# Reading an antibody interface with a Mucilaginibacter enzyme

The starting design is an antibody Fv modelled against a catechol 2,3-dioxygenase-like lactoylglutathione lyase family enzyme from Mucilaginibacter. Every structure and binding effect here is computed, not measured.

Target: MKIDRIDHLVLTVKDIDATCTFYTSILGMELETFGEGRKALKFGNQKLNLHQKGKEFEPKAYTPTPGAIDICFITTDNIEQLKAELENKNIQTQGIFERTGATGKIRSIYFRDPDQNLIEVSNYL

Starting design: VH: EVKLVESGGGLVKPGGSLKLSCAASGFTFSKYFMSWVRQSPEKRLEWVAEVERKGNKQYYPDTVTGRFTISRDNAKNILYLEMSSLRSEDTAMYYCTRLLLAAYGVFIIKYWGQGTLVTVSA VL: DILLTQSPASLSASVGETVTITCRASENVLRWVAWYQQKQGKSPQLLVYNSKELAEGVPSRFSGSGSDTQFSLKINTLQPEDFGTYYCQHAFKPPYTFGGGTKLEIK

A model of the two together, with the target as the first chain:
């Protein structure tokens, strides 16, 4: 078996509409509705599928838990400018920090989504 | 008590300019997104501008982009709308509005001013 | 741009009747729909936000419902002060658009 890439992840969330709003307005993701009204957030060639806590679709994670996700997104936008924009919207950020990404060094900021998932947004050096 | 009082409306020729003002009181002005909404003589409502709390970012529909500029003075509690290259279709009652900061990217108007009339006519 | 289609455009009803106004969005707007009431010669006033949350001071005879693309405003036991024009508006993303309005006239 040879894995090529991540196609999608599933986030279990307390409030799907709040999550969709946060990821579309703050992270610039695209809202997609599919199936019988299921919601996903698209970016690049990937997506985040959403499950409502307590109403998860089968098959599902063994312990679907809001706030359990720690994920890093790569952007080509200026990370210093993004930090300032987030703080203007009252999103507390940590950073900028140098980190080791999958293919090299990155510069990162961190913040929380509505379920307190840890969101890292980074530039490659 | 939240109060929004618009001024600066009037009669203007096509291609002309106007600057609207909105005096805000009864709340901490600098903590709220502010916006302008207009109502045509046909009673159609159209959002025409929004500005973030610090005045650093503005949003417009295509109908007014490049012609209208929203700004704010947080020291004086005044919201502005500079309008240029005015057209007959810009004739409307212009309302100053205060948004409810319930969620990011959610535009809910909690308070409306009384409006100021702009008439664009040859 | 997200188009909001209100139905009906106008409505006549008697005091004491129950009326329903609908709003259909051309794209998914989640629950982010507001309803406004405008009486003749007045500024619009917020009635309902987030599809079904009553604004402060709004009588309980008003109720909102719906999500995603289909929304309704219901007025139970219509009162004389309820006549005017009603607008839906999505609050999801710019440009924030309004429905064309529903004129409610009391017989």
């Amino acid at each position: 078996m040879k894995i090529d890439r991540i196609d999608h992840l599933v986030l279990t969330v307390k409030d799907i509409d709040a999550t969709c709003t946060f990821y579309t307005s703050i992270l610039g993701m695209e809202l997609e509705t599919f199936g019988e009204g299921r919601k996903a957030l698209k970016f690049g060639n990937q997506k985040l599928n959403l499950h409502q806590k307590g109403k998860e679709f089968e098959p599902k994670a063994y312990t679907p838990t809001p706030g359990a996700i720690d994920i890093c997104f790569i952007t080509t936008d200026n990370i210093e400018q993004l930090k300032a924009e987030l703080e203007n919207k009252n999103i507390q950020t940590q950073g900028i920090f140098e980190r080791t990404g999958a293919t090299g060094k990155i510069r990162s900021i961190y913040f929380r989504d509505p379920d307190q998932n840890l969101i890292e947004v980074s530039n490659y050096l | 008590e939240v109060k929004l009082v618009e001024s600066g409306g009037g009669l203007v020729k096509p291609g002309g300019s106007l600057k609207l003002s909105c005096a805000a009181s009864g709340f901490t002005f600098s903590k709220y997104f502010m916006s302008w909404v207009r109502q045509s003589p046909e009673k159609r409502l159209e959002w025409v501008a929004e500005v973030e709390r610090k005045g650093n970012k503005q949003y417009y529909p295509d109908t007014v982009t490049g012609r209208f500029t929203i700004s704010r003075d947080n020291a004086k509690n005044i919201l502005y709308l500079e309008m240029s290259s005015l057209r007959s279709e810009d004739t409307a009652m212009y309302y100053c509005t205060r948004l409810l900061l319930a969620a990011y990217g959610v535009f809910i108007i909690k308070y409306w001013g009384q409006g100021t009339l702009v008439t664009v006519s040859a | 741009d997200i188009l909001l289609t209100q139905s009906p455009a106008s409505l006549s009803a008697s005091v004491g009747e129950t009326v329903t106004i609908t709003c259909r969005a051309s794209e998914n707007v989640l629950r982010w729909v507001a309803w406004y009431q405008q009486k003749q010669g007045k500024s619009p006033q917020l009635l309902v936000y987030n599809s079904k949350e009553l604004a402060e001071g709004v009588p309980s005879r008003f109720s909102g419902s719906g999500s995603d693309t289909q929304f309704s405003l219901k007025i139970n036991t219509l009162q004389p002060e309820d006549f005017g024009t009603y607008y839906c508006q999505h609050a999801f993303k710019p440009p924030y658009t309004f429905g064309g309005g529903t004129k409610l006239e009391i017989k």

Numbering runs sequentially along each chain. Light L30, R31 and W32 gather around D17 on a target helix, while light N28 and F92 touch target L31 on a strand. Heavy Y104 rests against target I26, K89 and I91, and heavy CDR-H2 lies beside target N88 to N90.

## Design 1: heavy A to L at position 102

Is this CDR-H3 substitution likely to strengthen binding?

Result: Yes, likely, and it becomes the current lead. Neither side chain holds a lasting target contact, but heavy V106 now meets target T21, so the benefit may come indirectly through the loop's shape.

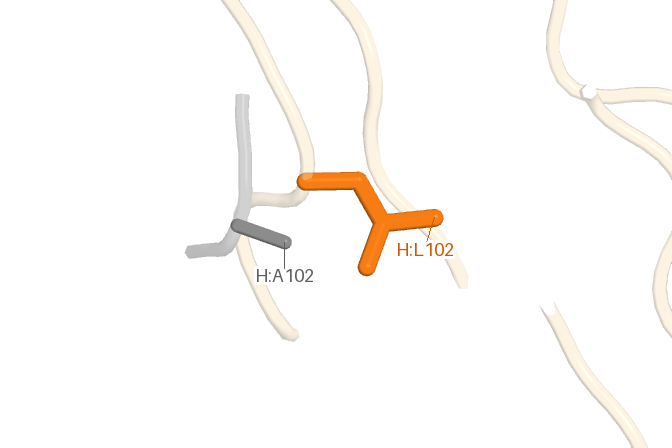
Heavy A to L at position 102, with the old side chain gray and the new orange; target residues, blue elsewhere, are too distant to appear. These views use one predicted model apiece and draw its polar contacts as dashes; the text counts only contacts that most of the models share.

## Design 2: heavy Y to N at position 104, light L to Y at position 30

After these CDR-H3 and CDR-L1 substitutions, does the binder attach better?

Result: No, it is predicted to attach far less well. In the lead, heavy Y104 nestles against target F22, I26 and I91 and hydrogen-bonds to the target K89 backbone. The variant cannot be placed reliably, and neither substitution can be singled out.

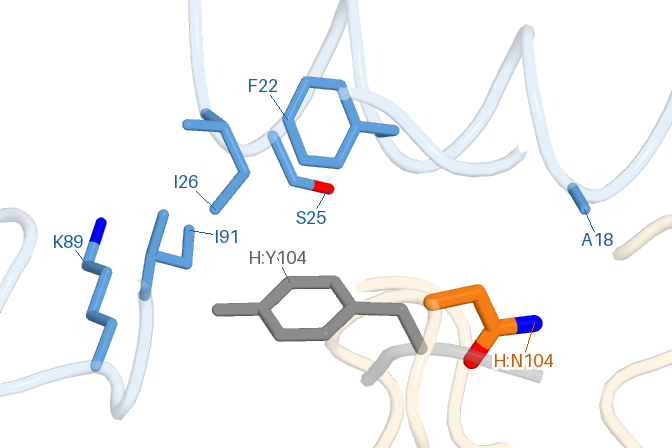
Heavy Y to N at position 104, near target F22, I26, K89 and I91.

## Design 3: heavy F to Y at position 33

Does this CDR-H1 substitution weaken or strengthen binding?

Result: Neither; predicted binding is steady, and the lead stays. Phenylalanine makes no persistent contact, and tyrosine only grazes target N90.

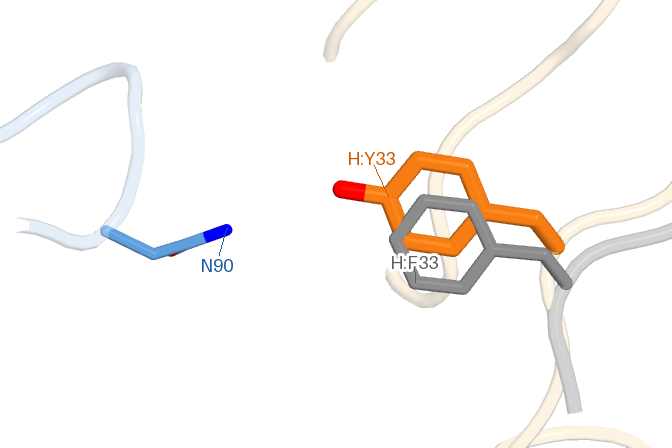
Heavy F to Y at position 33, near target N90.

## Design 4: light L to S at position 30

If this variant were made, would it lose grip?

Result: Yes, its grip is expected to loosen greatly. Leucine lies against target D17, C20, L31 and K39, whereas serine yields no dependable pose. A small polar group probably cannot replace that packing.

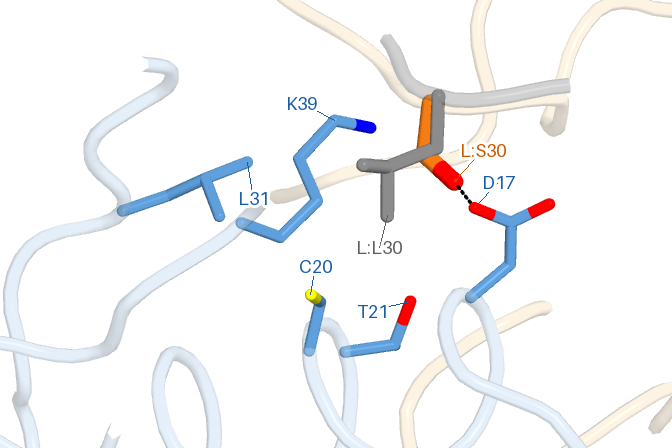
Light L to S at position 30, near target D17, C20, L31 and K39.

## Design 5: light R to S at position 31

How should this CDR-L1 variant rank against the current lead?

Result: Below it in predicted binding. Arginine forms salt bridges with target D15 and D17. Serine hydrogen-bonds to D17 but offers the acidic pair no positive charge, a likely reason for the decline. Light L30 also loses target K39.

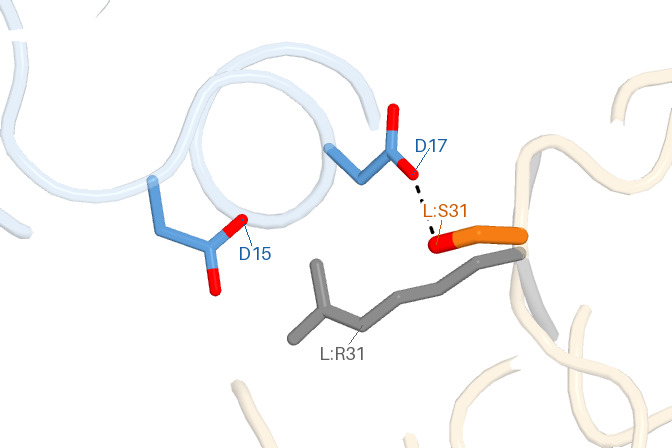
Light R to S at position 31, beside target D15 and D17.

## Design 6: heavy Y to V at position 104, light R to L at position 31

Would this pair bind any differently from the current lead?

Result: Yes, far more weakly in the prediction, with no trustworthy pose. Valine removes the aromatic ring and leucine the charge, so either loss, or both, could be responsible.

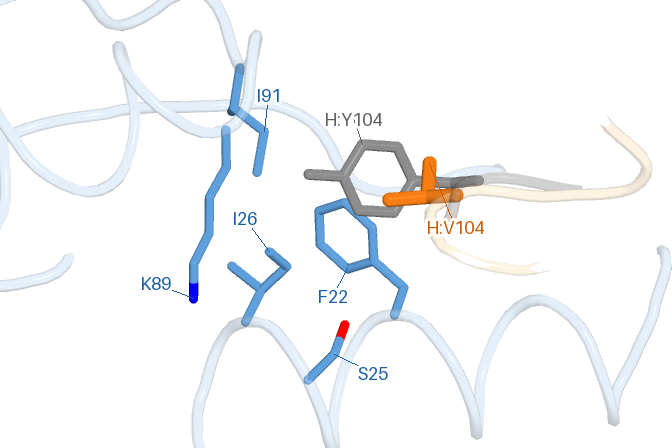
Heavy Y to V at position 104, overlaid on the earlier pose near target F22, I26 and I91.

## Design 7: light L to N at position 30

Is asparagine here likely to strengthen binding?

Result: No, it is predicted to weaken it sharply, leaving the placement uncertain. Asparagine is close to leucine in size but polar, suggesting that the patch around target C20 and L31 prefers a hydrophobic partner.

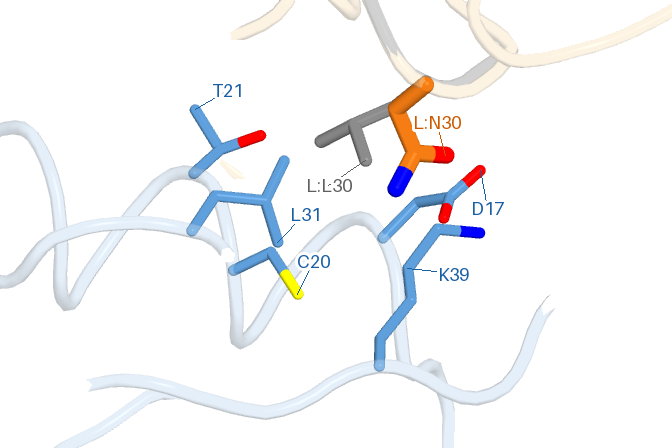
Light L to N at position 30, overlaid on the earlier pose near target D17, C20 and L31.

## Design 8: heavy F to Y at position 33, light N to V at position 28

With both substitutions, does the binder attach better than before?

Result: Yes, it is predicted to attach better, and both carry forward. Heavy Y33 now hydrogen-bonds to target N90. In CDR-L1, valine gives up asparagine's hydrogen bond to target T33 but stays against target L31, a good hydrophobic match. Since heavy Y33 alone changes little, the gain plausibly comes from valine or the combination.

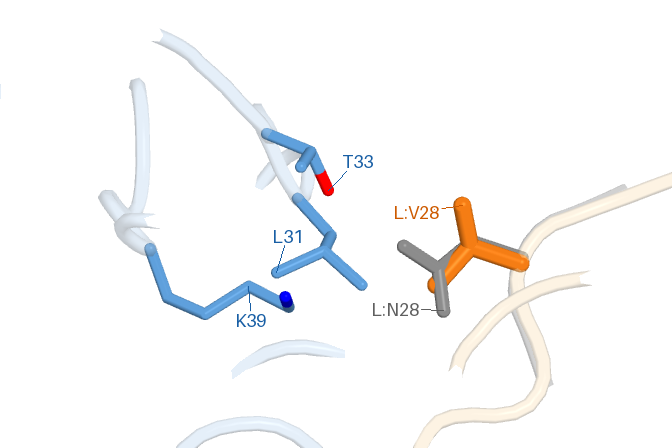
Light N to V at position 28, near target L31, T33 and K39.

## Design 9: heavy Y to P at position 104, light L to I at position 30

Do these substitutions weaken or strengthen binding?

Result: They greatly weaken predicted binding, and no reliable pose emerges. Proline lacks the aromatic ring and constrains the backbone, while isoleucine branches differently from leucine. Their effects cannot be separated.

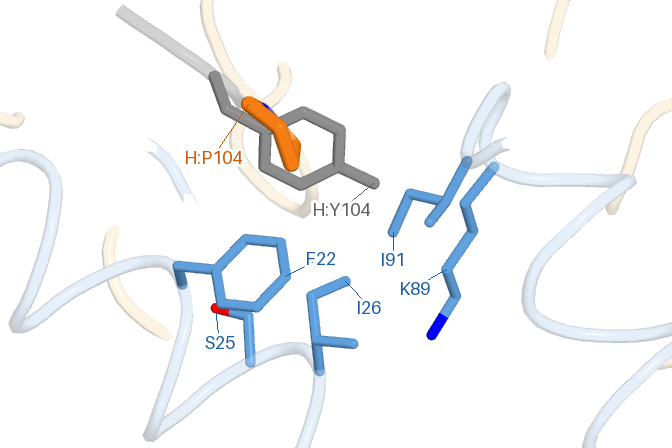
Heavy Y to P at position 104, near target F22, I26 and I91.

## Design 10: light R to S at position 31, light W to H at position 32

Would this double CDR-L1 variant lose grip?

Result: Yes, its modelled grip loosens greatly. Serine loses the salt bridges and only brushes target D17. Histidine keeps tryptophan's hydrogen bond to target T21 but not its packing against D17. The binder shifts, and heavy Y104 loses target I26 and K89.

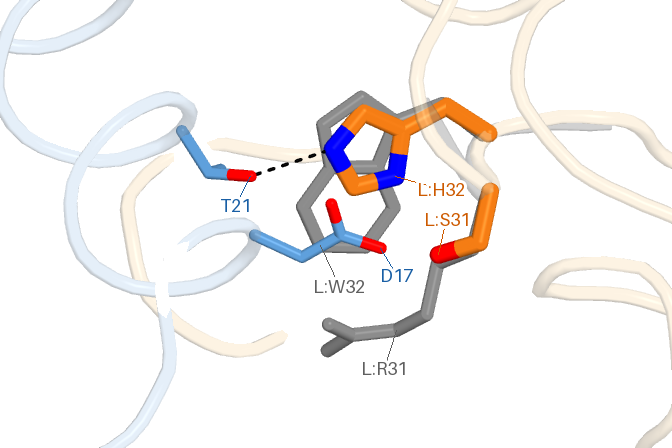
Light R to S at position 31 and W to H at position 32, beside target D17 and T21.

## Design 11: light W to H at position 32

Where does this substitution alone rank against the current lead?

Result: Below it in computed binding. The hydrogen bond to target T21 survives, but the binder again shifts and heavy Y104 loses the same contacts, despite new CDR-H2 hydrogen bonds. Tryptophan's broader ring may brace the orientation against target D17.

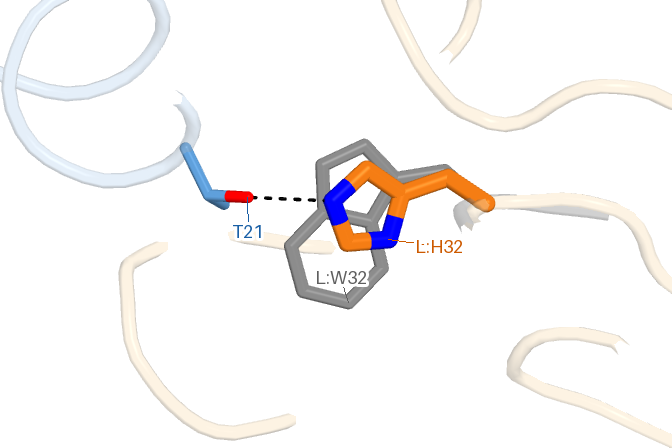
Light W to H at position 32, beside target T21.

## Design 12: heavy Y to F at position 104, light R to Q at position 31

Would these substitutions leave binding any different?

Result: Yes, it is predicted to be far weaker. Phenylalanine preserves the hydrophobic packing but, lacking a hydroxyl, loses the bond to the target K89 backbone. Glutamine hydrogen-bonds to target D15 and D17 without forming salt bridges. Light V28 and L30 also lose packing. Either substitution may contribute.

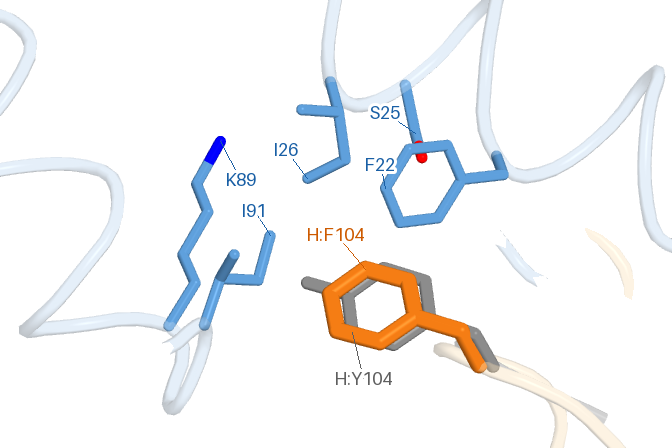
Heavy Y to F at position 104, near target F22, I26, K89 and I91.

## Design 13: light F to R at position 92

Is this CDR-L3 substitution likely to strengthen binding?

Result: Yes, the prediction improves, making this the current lead. Phenylalanine only skims target T21, T24 and L31. Arginine hydrogen-bonds to T24, so a long polar side chain seems to suit this part of the helix.

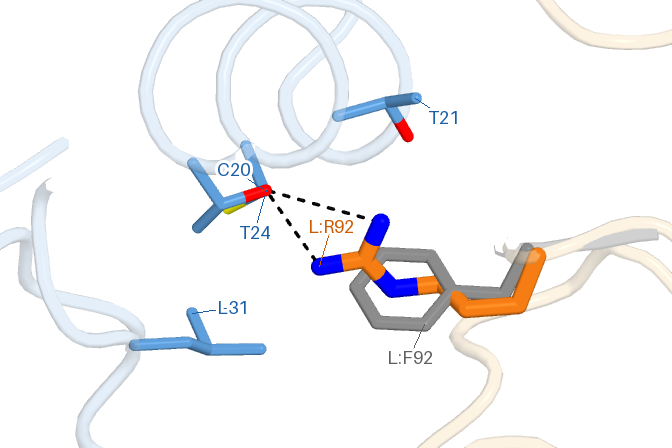
Light F to R at position 92, near target T21, T24 and L31.

## Design 14: heavy V to L at position 106

After this CDR-H3 substitution, does the binder attach better?

Result: No, it is expected to attach less well. Both side chains touch target T21, but with leucine, heavy Y104 loses target I91 and its bond to target K89. The extra bulk may displace the loop.

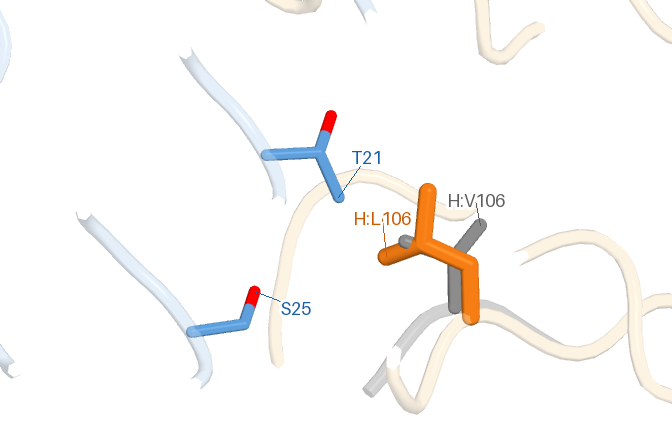
Heavy V to L at position 106, near target T21 and S25.

## Design 15: light L to Y at position 30

Does this substitution on its own weaken or strengthen binding?

Result: It weakens predicted binding. In this lead, leucine touches target D17 and C20; tyrosine also reaches target L31 and K39. However, heavy V106 leaves target T21, and light D68 approaches the similarly negative target D17, which may outweigh the added packing.

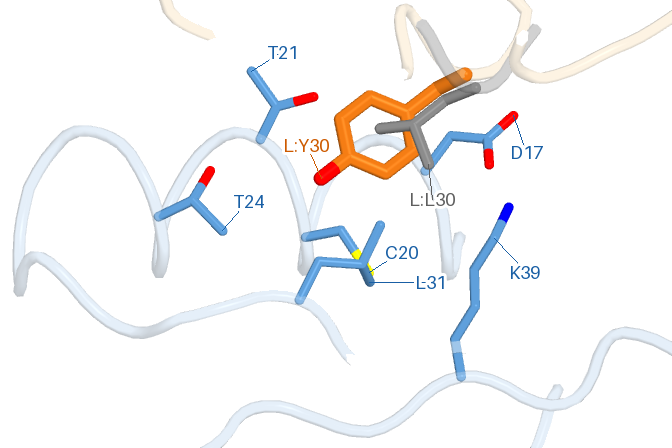
Light L to Y at position 30, near target D17, C20, L31 and K39.

## Design 16: heavy V to S at position 106

If made, would this variant lose grip?

Result: Yes, its grip is predicted to loosen. Serine loses valine's contact with target T21, and heavy Y104 loses target I26 and its bond to target K89. With both leucine and serine faring worse, valine's compact hydrophobic shape may help seat the loop.

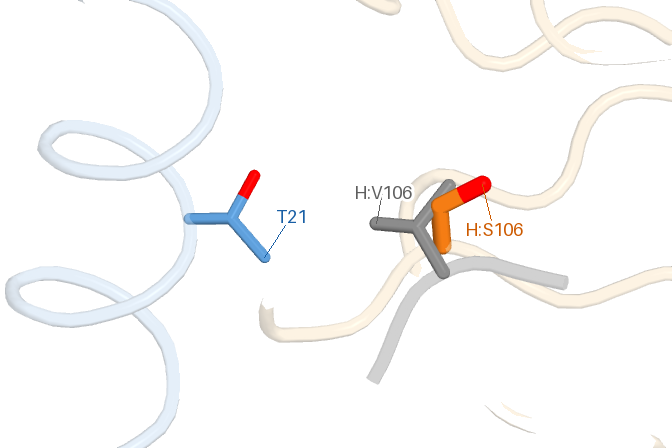
Heavy V to S at position 106, near target T21.

## Design 17: heavy Y to G at position 104, light V to L at position 28

How should this pair rank against the current lead?

Result: Far below it in predicted binding. Glycine gives up tyrosine's contacts, merely grazing target A18 and T21, and the binder shifts. Light L28 keeps target L31 and adds target T33. The missing ring is a plausible cause, though neither substitution is tested alone.

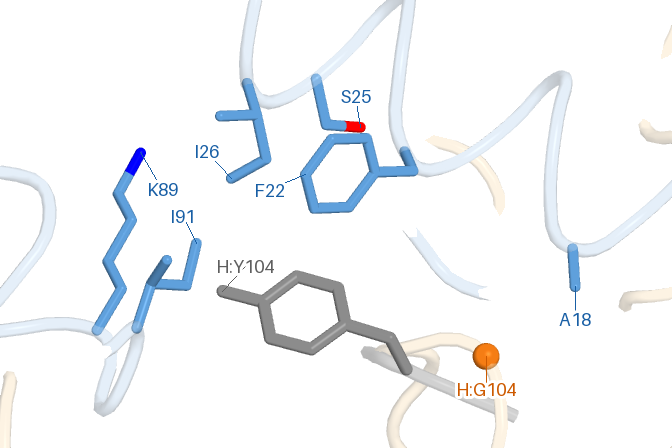
Heavy Y to G at position 104, near target A18, F22, I26 and I91.

## The final design

Design 13 is the overall best, with predicted binding far better than the start and a confidently modelled interface. It carries heavy A to L at position 102, heavy F to Y at position 33, light N to V at position 28 and light F to R at position 92.

Final sequence: VH: EVKLVESGGGLVKPGGSLKLSCAASGFTFSKYYMSWVRQSPEKRLEWVAEVERKGNKQYYPDTVTGRFTISRDNAKNILYLEMSSLRSEDTAMYYCTRLLLLAYGVFIIKYWGQGTLVTVSA VL: DILLTQSPASLSASVGETVTITCRASEVVLRWVAWYQQKQGKSPQLLVYNSKELAEGVPSRFSGSGSDTQFSLKINTLQPEDFGTYYCQHARKPPYTFGGGTKLEIK

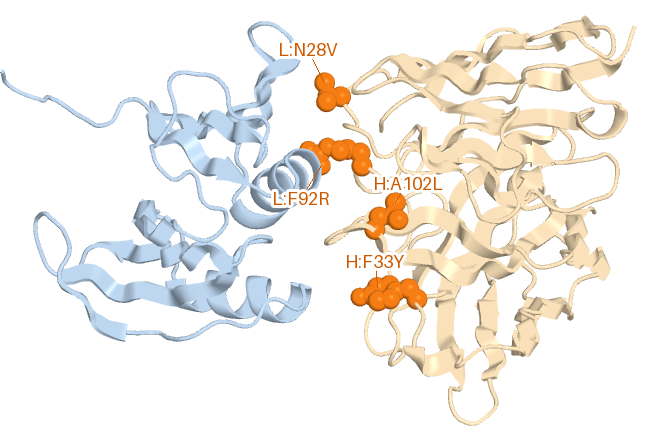
The final complex, with the target pale blue, the binder pale orange and the substituted side chains as orange spheres.

## What this target wants

On the light chain, the predictions favor positive R31 facing target D15 and D17, medium-sized hydrophobic L30 against target C20, and the broad ring of W32 between target D17 and T21. They also favor a hydrogen bond from light R92 to target T24 and, less certainly, hydrophobic light V28 against target L31.

On the heavy chain, they favor compact V106 against target T21, and Y104, whose ring meets target F22, I26 and I91 while it hydrogen-bonds to the K89 backbone. Every design replacing that tyrosine fares far worse, though each has a second substitution. Heavy L102 appears to help indirectly.

The predictions argue against removing the charge at light 31, shrinking light 32, placing polar or bulky residues at light 30, and resizing heavy 106. An added contact may not pay when it displaces others.